# Shaping a nanobody against Replication factor A protein 3

The surface our nanobody covered on Replication factor A protein 3, from Euplotes crassus, took in a helical face, some neighbouring strands and a loop near the start of the chain. Every structure here was computed, and every verdict on binding came from a prediction about the interface, not a measurement.

The target: MSEEASRELFTPVLKEHLNDFSSSNVIFVGKVKSNDGRTLTLTDSNEDEVSITDFNGDSNITGFVEIRGVSSSDSSIEFKDITQYNSDFNLNQYEDMLKYGHKMNKDCLLP

The starting nanobody: QVQLQESGGGLVQPGGSLRLSCAASGTDLSRIAIGWYRQAPGKERELVASILSAGGTYYAESVEGRFTISRDNVKNTLYLQMNSLKPEDTAMYYCRDLDRNSWGQGTQVTVSS

Computed backbone of the complex, before any changes:
């Protein structure tokens, strides 16, 4: 039983990558648009929506959040964990970092 | 088991510099997303800087132009070069393996005259 066998790996993604990472663990960062108690809706910098299903966190979540979960469609993620970011978080710059990273690692990150 | 050990914090005057180090084991820094976070007393953790395996970087607006994230893949060590330090940079600084959601124990940076 090696210690690495007990770890879950998550990949930071943009919305455009969700379908390529279907059924895989992903990290998505977005701005909270709405929360109905079971579904947390986030937007990216283009105002496109990603639904976080099976959400069981605080109903008062607002602002920028980092979601860890399982990509389940091109616009949805099954919830596992949330990290709140502060209000001066720069979503556009974060997304630019990810665009660069996925472009450079395309052969390593995609089938 | 991922282990992250931060060092390099301390007391420094405004305008000074520090270099933080995060020595990693149980994970390969060349293949992960990793970053620096900070937390001042009574505040939420803030993402300060991060770097992807391919070298894309993020910097919080409050530190851009003053802080530089880098890594040494031979030593498996992450760095944060902090220049032009201000009192508002005072915080506990943590490194975090984003892929595995593993945190170090932190190193204190205090900027005061």
């Amino acid at each position: 039983m090696s210690e690495e066998a007990s770890r879950e790996l998550f990949t930071p993604v943009l919305k455009e990558h969700l379908n390529d990472f279907s059924s895989s663990n992903v990290i998505f960062v977005g701005k909270v648009k709405s929360n109905d108690g079971r579904t947390l809706t986030l937007t990216d910098s283009n105002e496109d929506e990603v639904s976080i299903t099976d959400f069981n966190g605080d109903s008062n979540i607002t602002g920028f959040v980092e979601i860890r979960g399982v990509s389940s469609s091109d616009s949805s993620i099954e919830f596992k964990d949330i990290t709140q970011y502060n209000s001066d978080f720069n979503l556009n710059q974060y997304e630019d970092m990810l665009k660069y990273g996925h472009k450079m690692n395309k052969d390593c990150l995609l089938p | 088991q991922v282990q992250l050990q931060e060092s390099g914090g301390g007391l420094v005057q405004p305008g000074g510099s520090l270099r933080l180090s995060c020595a990693a084991s149980g994970t390969d820094l060349s293949r992960i997303a990793i970053g620096w976070y900070r937390q001042a007393p009574g505040k939420e953790r803030e993402l300060v800087a991060s770097i992807l395996s391919a070298g894309g970087t993020y910097y919080a607006e409050s530190v851009e132009g003053r802080f530089t994230i880098s890594r040494d893949n031979v030593k498996n060590t992450l760095y944060l070069q902090m220049n032009s330090l201000k009192p508002e940079d005072t915080a506990m600084y943590y490194c975090r393996d984003l892929d595995r959601n593993s945190w170090g124990q932190g190193t204190q940076v205090t900027v005061s005259s």

Numbering runs sequentially along each chain, without an antibody scheme, and swaps always name binder residues. At the outset, CDR2 lay against the target's helix around M97, while CDR3 reached its F10 loop and the strand carrying E66 and R68. A script chose the swaps and applied them to the best design so far.

## 1. D99S

Let's talk about D99S. It was predicted to hurt binding badly. This CDR3 aspartate had hydrogen-bonded to target F10, backbone to backbone. Serine could do the same, so that contact didn't explain the loss, and the variant had no reliable placement to inspect.

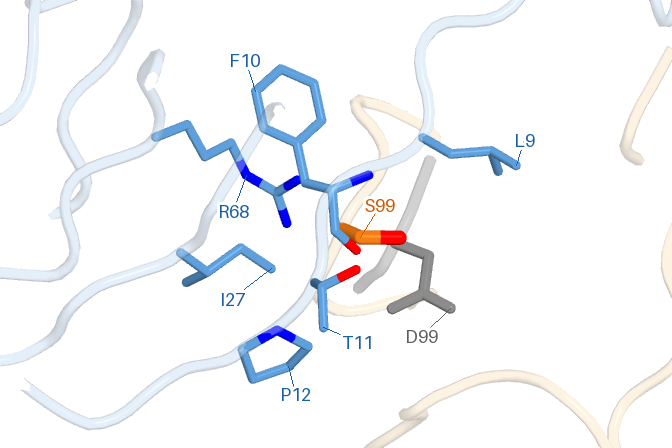
D99S on the earlier pose near target F10 and R68, with the old side chain gray, the new one orange and target residues blue. Dashes in these pictures mark polar contacts in a single prediction; the text goes by what most predictions agree on, which may be fewer bonds.

## 2. G56L, T57I, N101D

G56L, T57I and N101D rendered the binder far less potent in the prediction. In CDR2, G56 and T57 had only grazed target M97, while N101 in CDR3 had rested on target R68. The new complex was too uncertain to single out a cause.

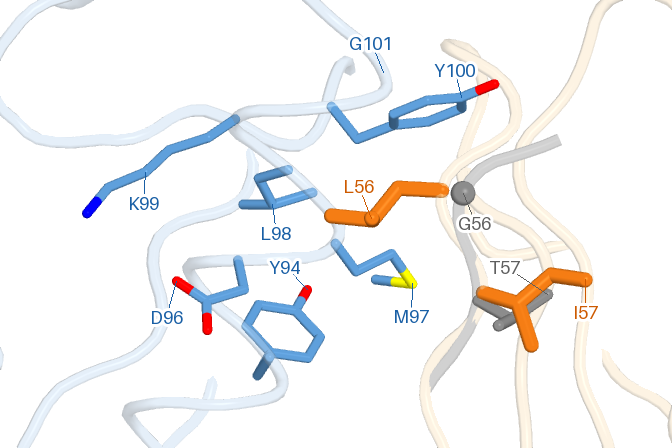
G56L and T57I on the earlier pose, near target M97 and Y100.

## 3. D28T, A33L, G56I, D99Y

D28T, A33L, G56I and D99Y left the modelled hold much looser. In CDR1, D28 had no lasting contact and A33 had brushed target P12. The variant enlarged side chains in all three CDRs, but without a dependable pose, crowding was only a guess.

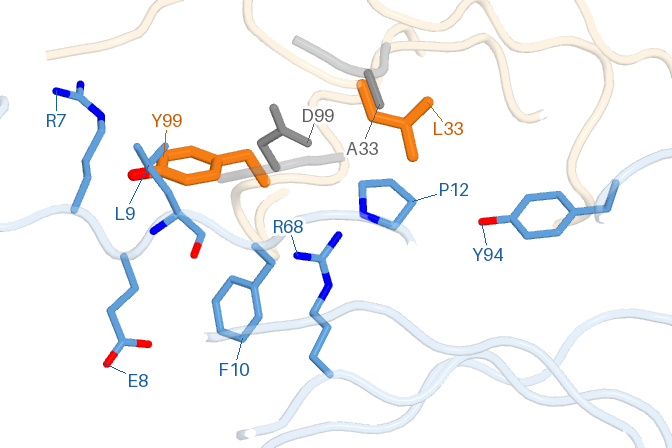
D99Y and A33L on the earlier pose, near target F10 and P12.

## 4. R31M, A54S, G55S, G56I

When R31M, A54S, G55S and G56I were applied, predicted binding fell sharply. R31 in CDR1 had no stable partner, A54 had sat against target G101, and both glycines had skimmed target Y100. Replacing them may have strained the CDR2 turn, though no convincing complex emerged to show it.

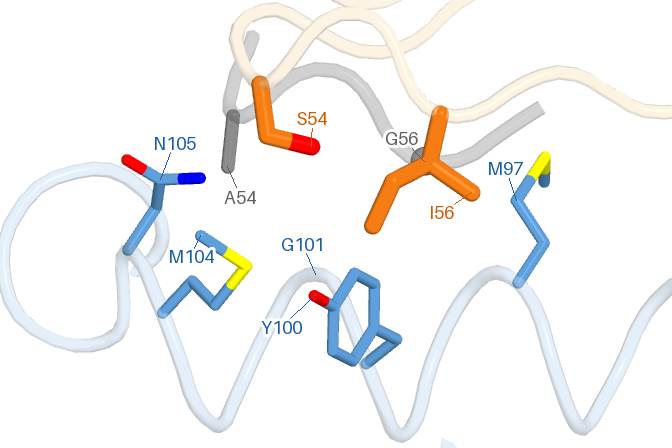
A54S and G56I beside target M97, Y100 and G101.

## 5. R96Y, D99F, N101D

Let's talk about R96Y, D99F and N101D, all in CDR3. They were predicted to hurt binding greatly, leaving its geometry unresolved. R96 had formed a salt bridge with target E66. Tyrosine lacks the charge for that, one plausible contributor.

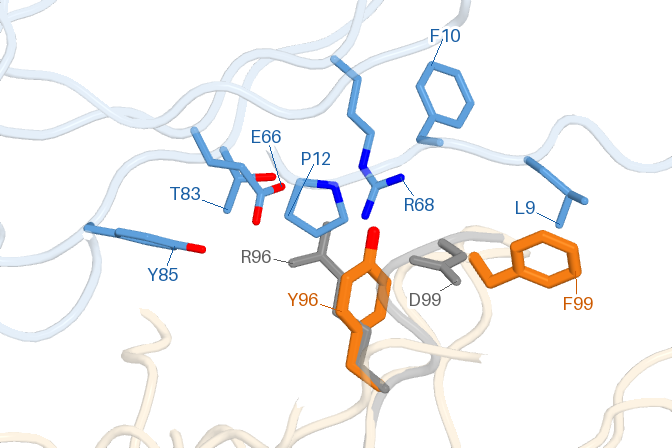
D99F and R96Y on the earlier pose, near target F10, E66 and R68.

## 6. S50M, G55W, T57I, R96W

S50M, G55W, T57I and R96W made for a far weaker computed binder, with no trustworthy placement. The three CDR2 positions had only lightly touched target M97 or Y100. All grew, and the arginine that paired with target E66 went too, so bulk and charge couldn't be separated.

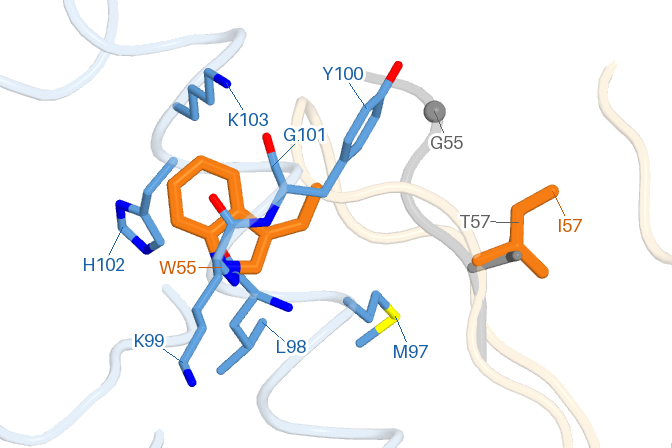
G55W and T57I on the earlier pose, near target M97 and Y100.

## 7. S50L

S50L left the predicted hold far looser. The serine had just reached target M97, and leucine would ordinarily suit a methionine neighbour. Yet this variant found no clear pose, and the old contacts didn't say why.

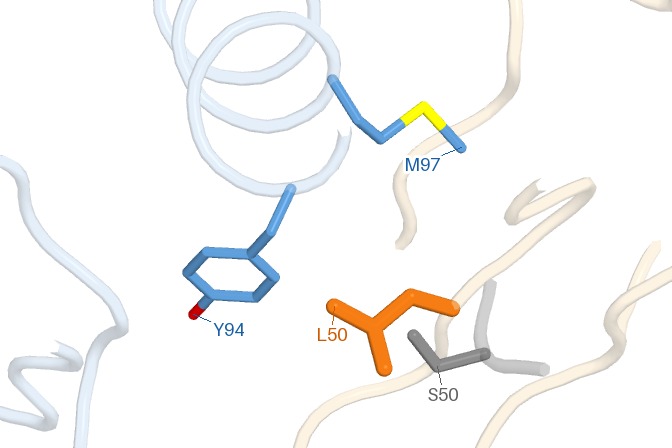
S50L beside target Y94 and M97.

## 8. S50L, T57D, Y58K

With S50L, T57D and Y58K applied, predicted binding went far down, and the pose was again uncertain. Y58 in CDR2 had nestled among target F89, N90, Q93, Y94 and M97, hydrogen-bonding to the N90 backbone. Lysine seemed a poor substitute for that ring, but S50L alone had already brought a large loss.

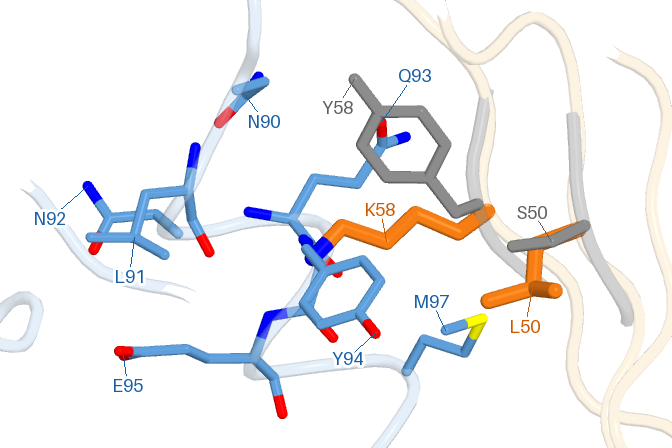
Y58K and S50L on the earlier pose, near target N90, Q93, Y94 and M97.

## 9. S53H, Y58W

Let's talk about S53H and Y58W. The expected harm to binding was large, and no firm pose emerged. S53 in CDR2 had hydrogen-bonded to target N105. Tryptophan kept position 58 aromatic but removed its hydroxyl, so either swap might have disturbed a polar contact.

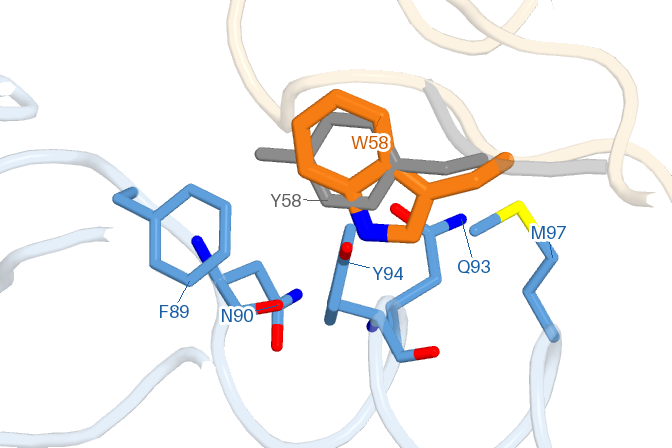
Y58W on the earlier pose, near target F89, N90 and Y94.

## 10. A33L, D99S, R100W

A33L, D99S and R100W rendered the binder more potent in the prediction, and this became the best design so far. L33 packed against target P12 and M97, and S99 kept the backbone bond to target F10. Binder R100 had lain near target R7, positive against positive. Tryptophan removed that pairing and packed on target R7, L9 and P111.

Relieved repulsion and added packing were plausible reasons, though neither was isolated. D99S, so costly alone, was tolerated in this company.

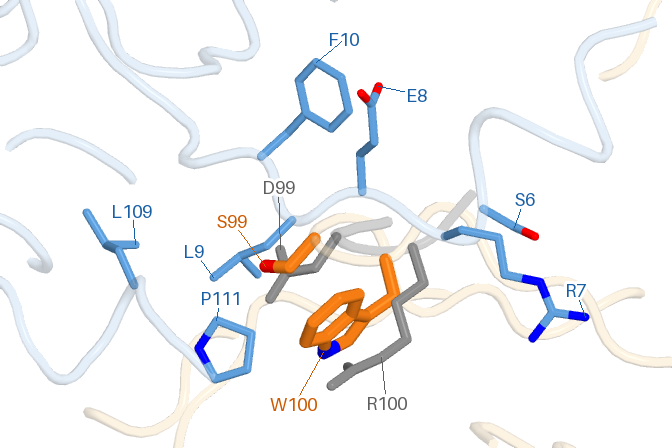
D99S and R100W beside target R7, L9, F10 and P111.

## 11. I32N

I32N left the modelled hold tighter and was carried forward. The CDR1 isoleucine had packed on target P111. Asparagine made no lasting contact, and binder W100 lost touch with that proline too. The contacts didn't explain the gain, but suggested that P111 was dispensable.

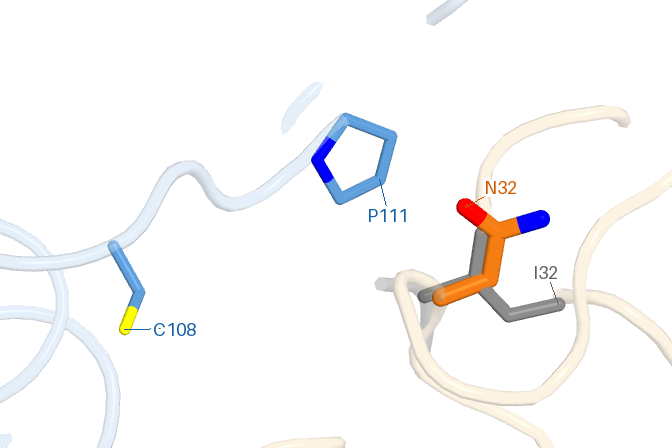
I32N near target C108 and P111.

## 12. S50Y, A54G, G56V, Y58K

When S50Y, A54G, G56V and Y58K were applied, computed binding dropped steeply, with no credible pose. These CDR2 swaps added bulk near target M97, removed the alanine resting on target Y100 and took away the Y58 ring. Any could have mattered.

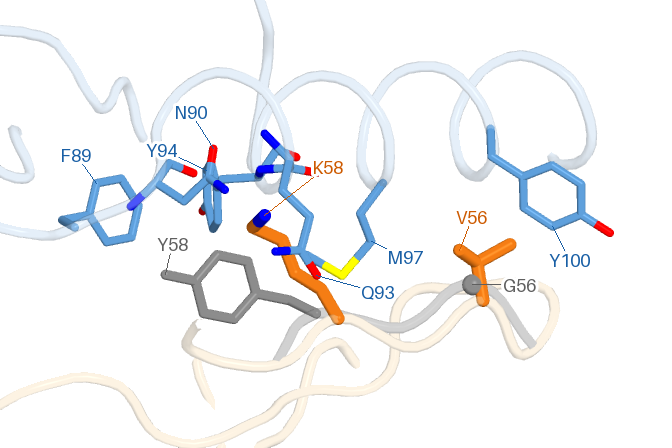
Y58K and G56V on the earlier pose, near target F89, Y94, M97 and Y100.

## 13. T57I

Let's talk about T57I on its own. It was predicted to hurt binding and was dropped. Threonine and isoleucine alike only grazed target Q93 and M97. The swap traded a hydroxyl for nonpolar surface without gaining packing, though the contacts showed no clear cause for the loss.

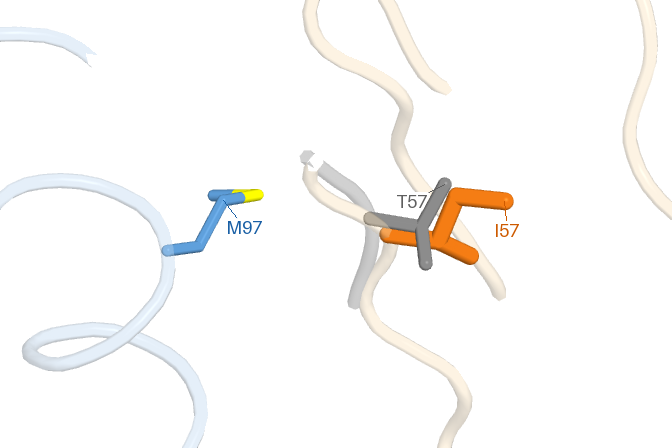
T57I beside target M97.

## 14. G56L, S102D

G56L and S102D rendered the binder far more potent in the prediction, giving a new best design so far. Where glycine had brushed the helix, leucine packed against target Y100. In CDR3, a serine with no stable partner became an aspartate salt-bridged to target R7, which framework V2 also packed against. Both swaps suited their surroundings, and the credit couldn't be divided.

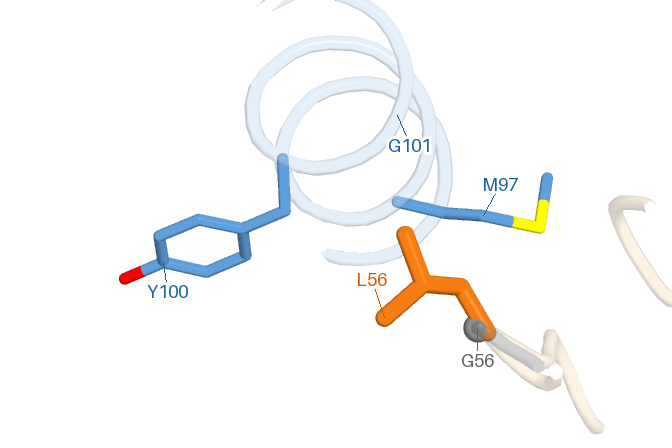
G56L beside target M97, Y100 and G101.

## 15. L52F, R96G

L52F and R96G left the expected hold much looser. Position 52 in CDR2 exchanged target L110 for target M97, L98 and G101. Glycine gave up the salt bridge to target E66, and framework Y37 lost its hydrogen bond to target Y85. Those losses may have outweighed the new contacts, including hydrogen bonds from binder S53 and S62.

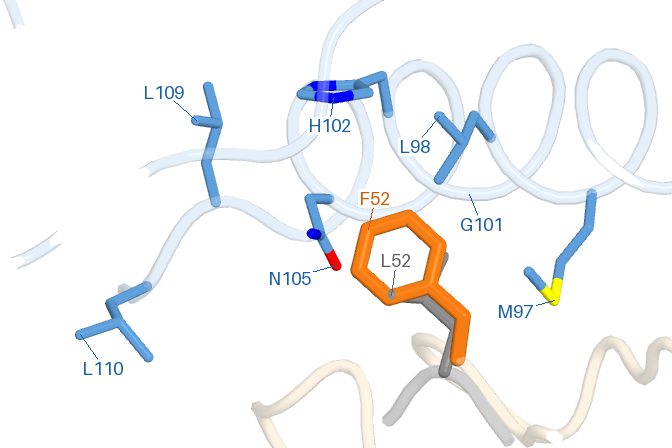
L52F among target M97, L98, G101 and L110.

## 16. T57I, W100R, N101D, D102S

With T57I, W100R, N101D and D102S applied, predicted binding fell heavily and the pose shifted. Binder position 100 left target R7, E8 and L9 to graze T83, Q84 and N86, and the R7 salt bridge vanished. Binder D101 ended up near the like-charged target D88, while Y58 lost its packing on target Y94.

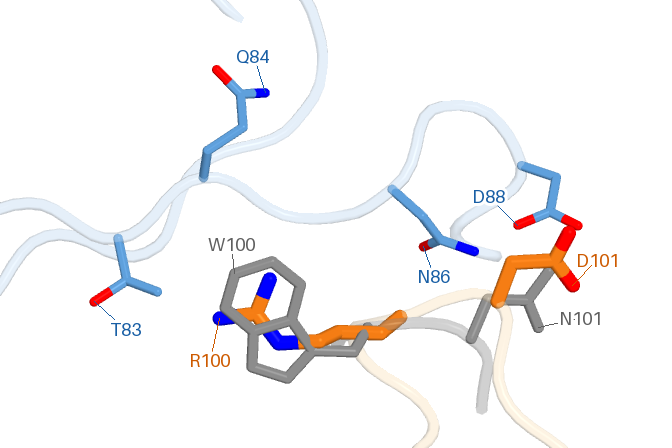
W100R and N101D near target T83, Q84, N86 and D88, with the old binder laid onto the new pose.

## 17. I34T, W100R, D102S

Let's talk about I34T, W100R and D102S. They were predicted to hurt binding severely, in a different pose. Position 34 in CDR1 had no steady target contact before or after. Binder R100 made a backbone hydrogen bond with target N86, and S102 had no partner. Both variants undoing W100 and D102 had moved, suggesting that this pair helped anchor CDR3 at target R7.

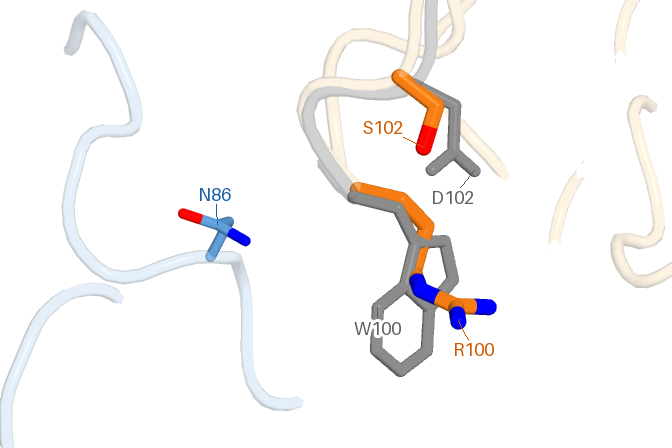
W100R and D102S with target N86, the old binder laid onto the new pose.

## 18. S50L, A54P, L56I, N101D

S50L, A54P, L56I and N101D rendered the binder more potent in the prediction, and all were kept. L50 packed on target Y94 and M97, and I56 spread from target Y100 to M97 and G101 as well. P54, like the alanine it replaced, had no lasting contact. Binder D101 added a salt bridge to target R68, despite the nearby negative charge of target D81.

No swap could claim the gain. S50L had been very costly alone in the starting design, so its effect apparently depended on its neighbours.

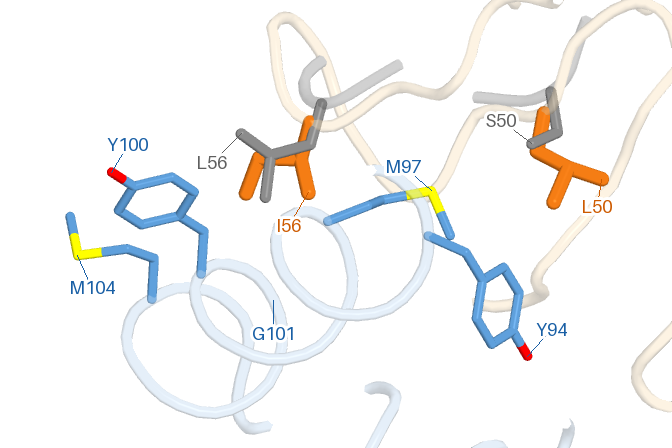
L56I and S50L against target Y94, M97, Y100 and G101.

## What this target wants

That variant was the best overall, with a confidently modelled interface and far better predicted binding than the start.

Its sequence: QVQLQESGGGLVQPGGSLRLSCAASGTDLSRNLIGWYRQAPGKERELVALILSPGITYYAESVEGRFTISRDNVKNTLYLQMNSLKPEDTAMYYCRDLSWDDWGQGTQVTVSS

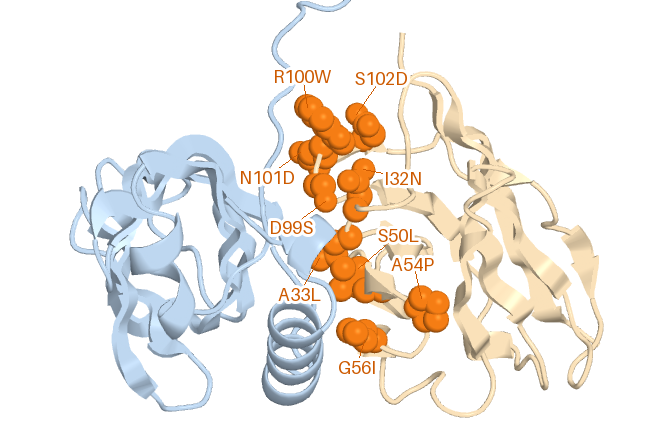
The final complex, with the target pale blue, the binder pale orange and side chains that differ from the start as orange spheres.

The predictions favored aliphatic side chains around target M97: leucine at binder positions 33 and 50, and leucine or isoleucine at 56, reaching target Y100. The best design also kept Y58 beside target F89 and Y94, and Y37 bonded to target Y85.

In CDR3, they favored complementary charges, with R96 facing target E66, D101 facing R68 and D102 facing R7. Tryptophan at binder position 100 covered target R7 to L9, while position 99 held target F10 through its backbone. Most of these preferences came from combined swaps, although asparagine at binder position 32 helped alone.

They disfavored isoleucine at 57, variants replacing R96 or Y58, and a return to arginine at 100 with serine at 102. Positions 50 and 99 called for care, since the swaps finally kept there had lowered predicted binding when made alone in the starting design.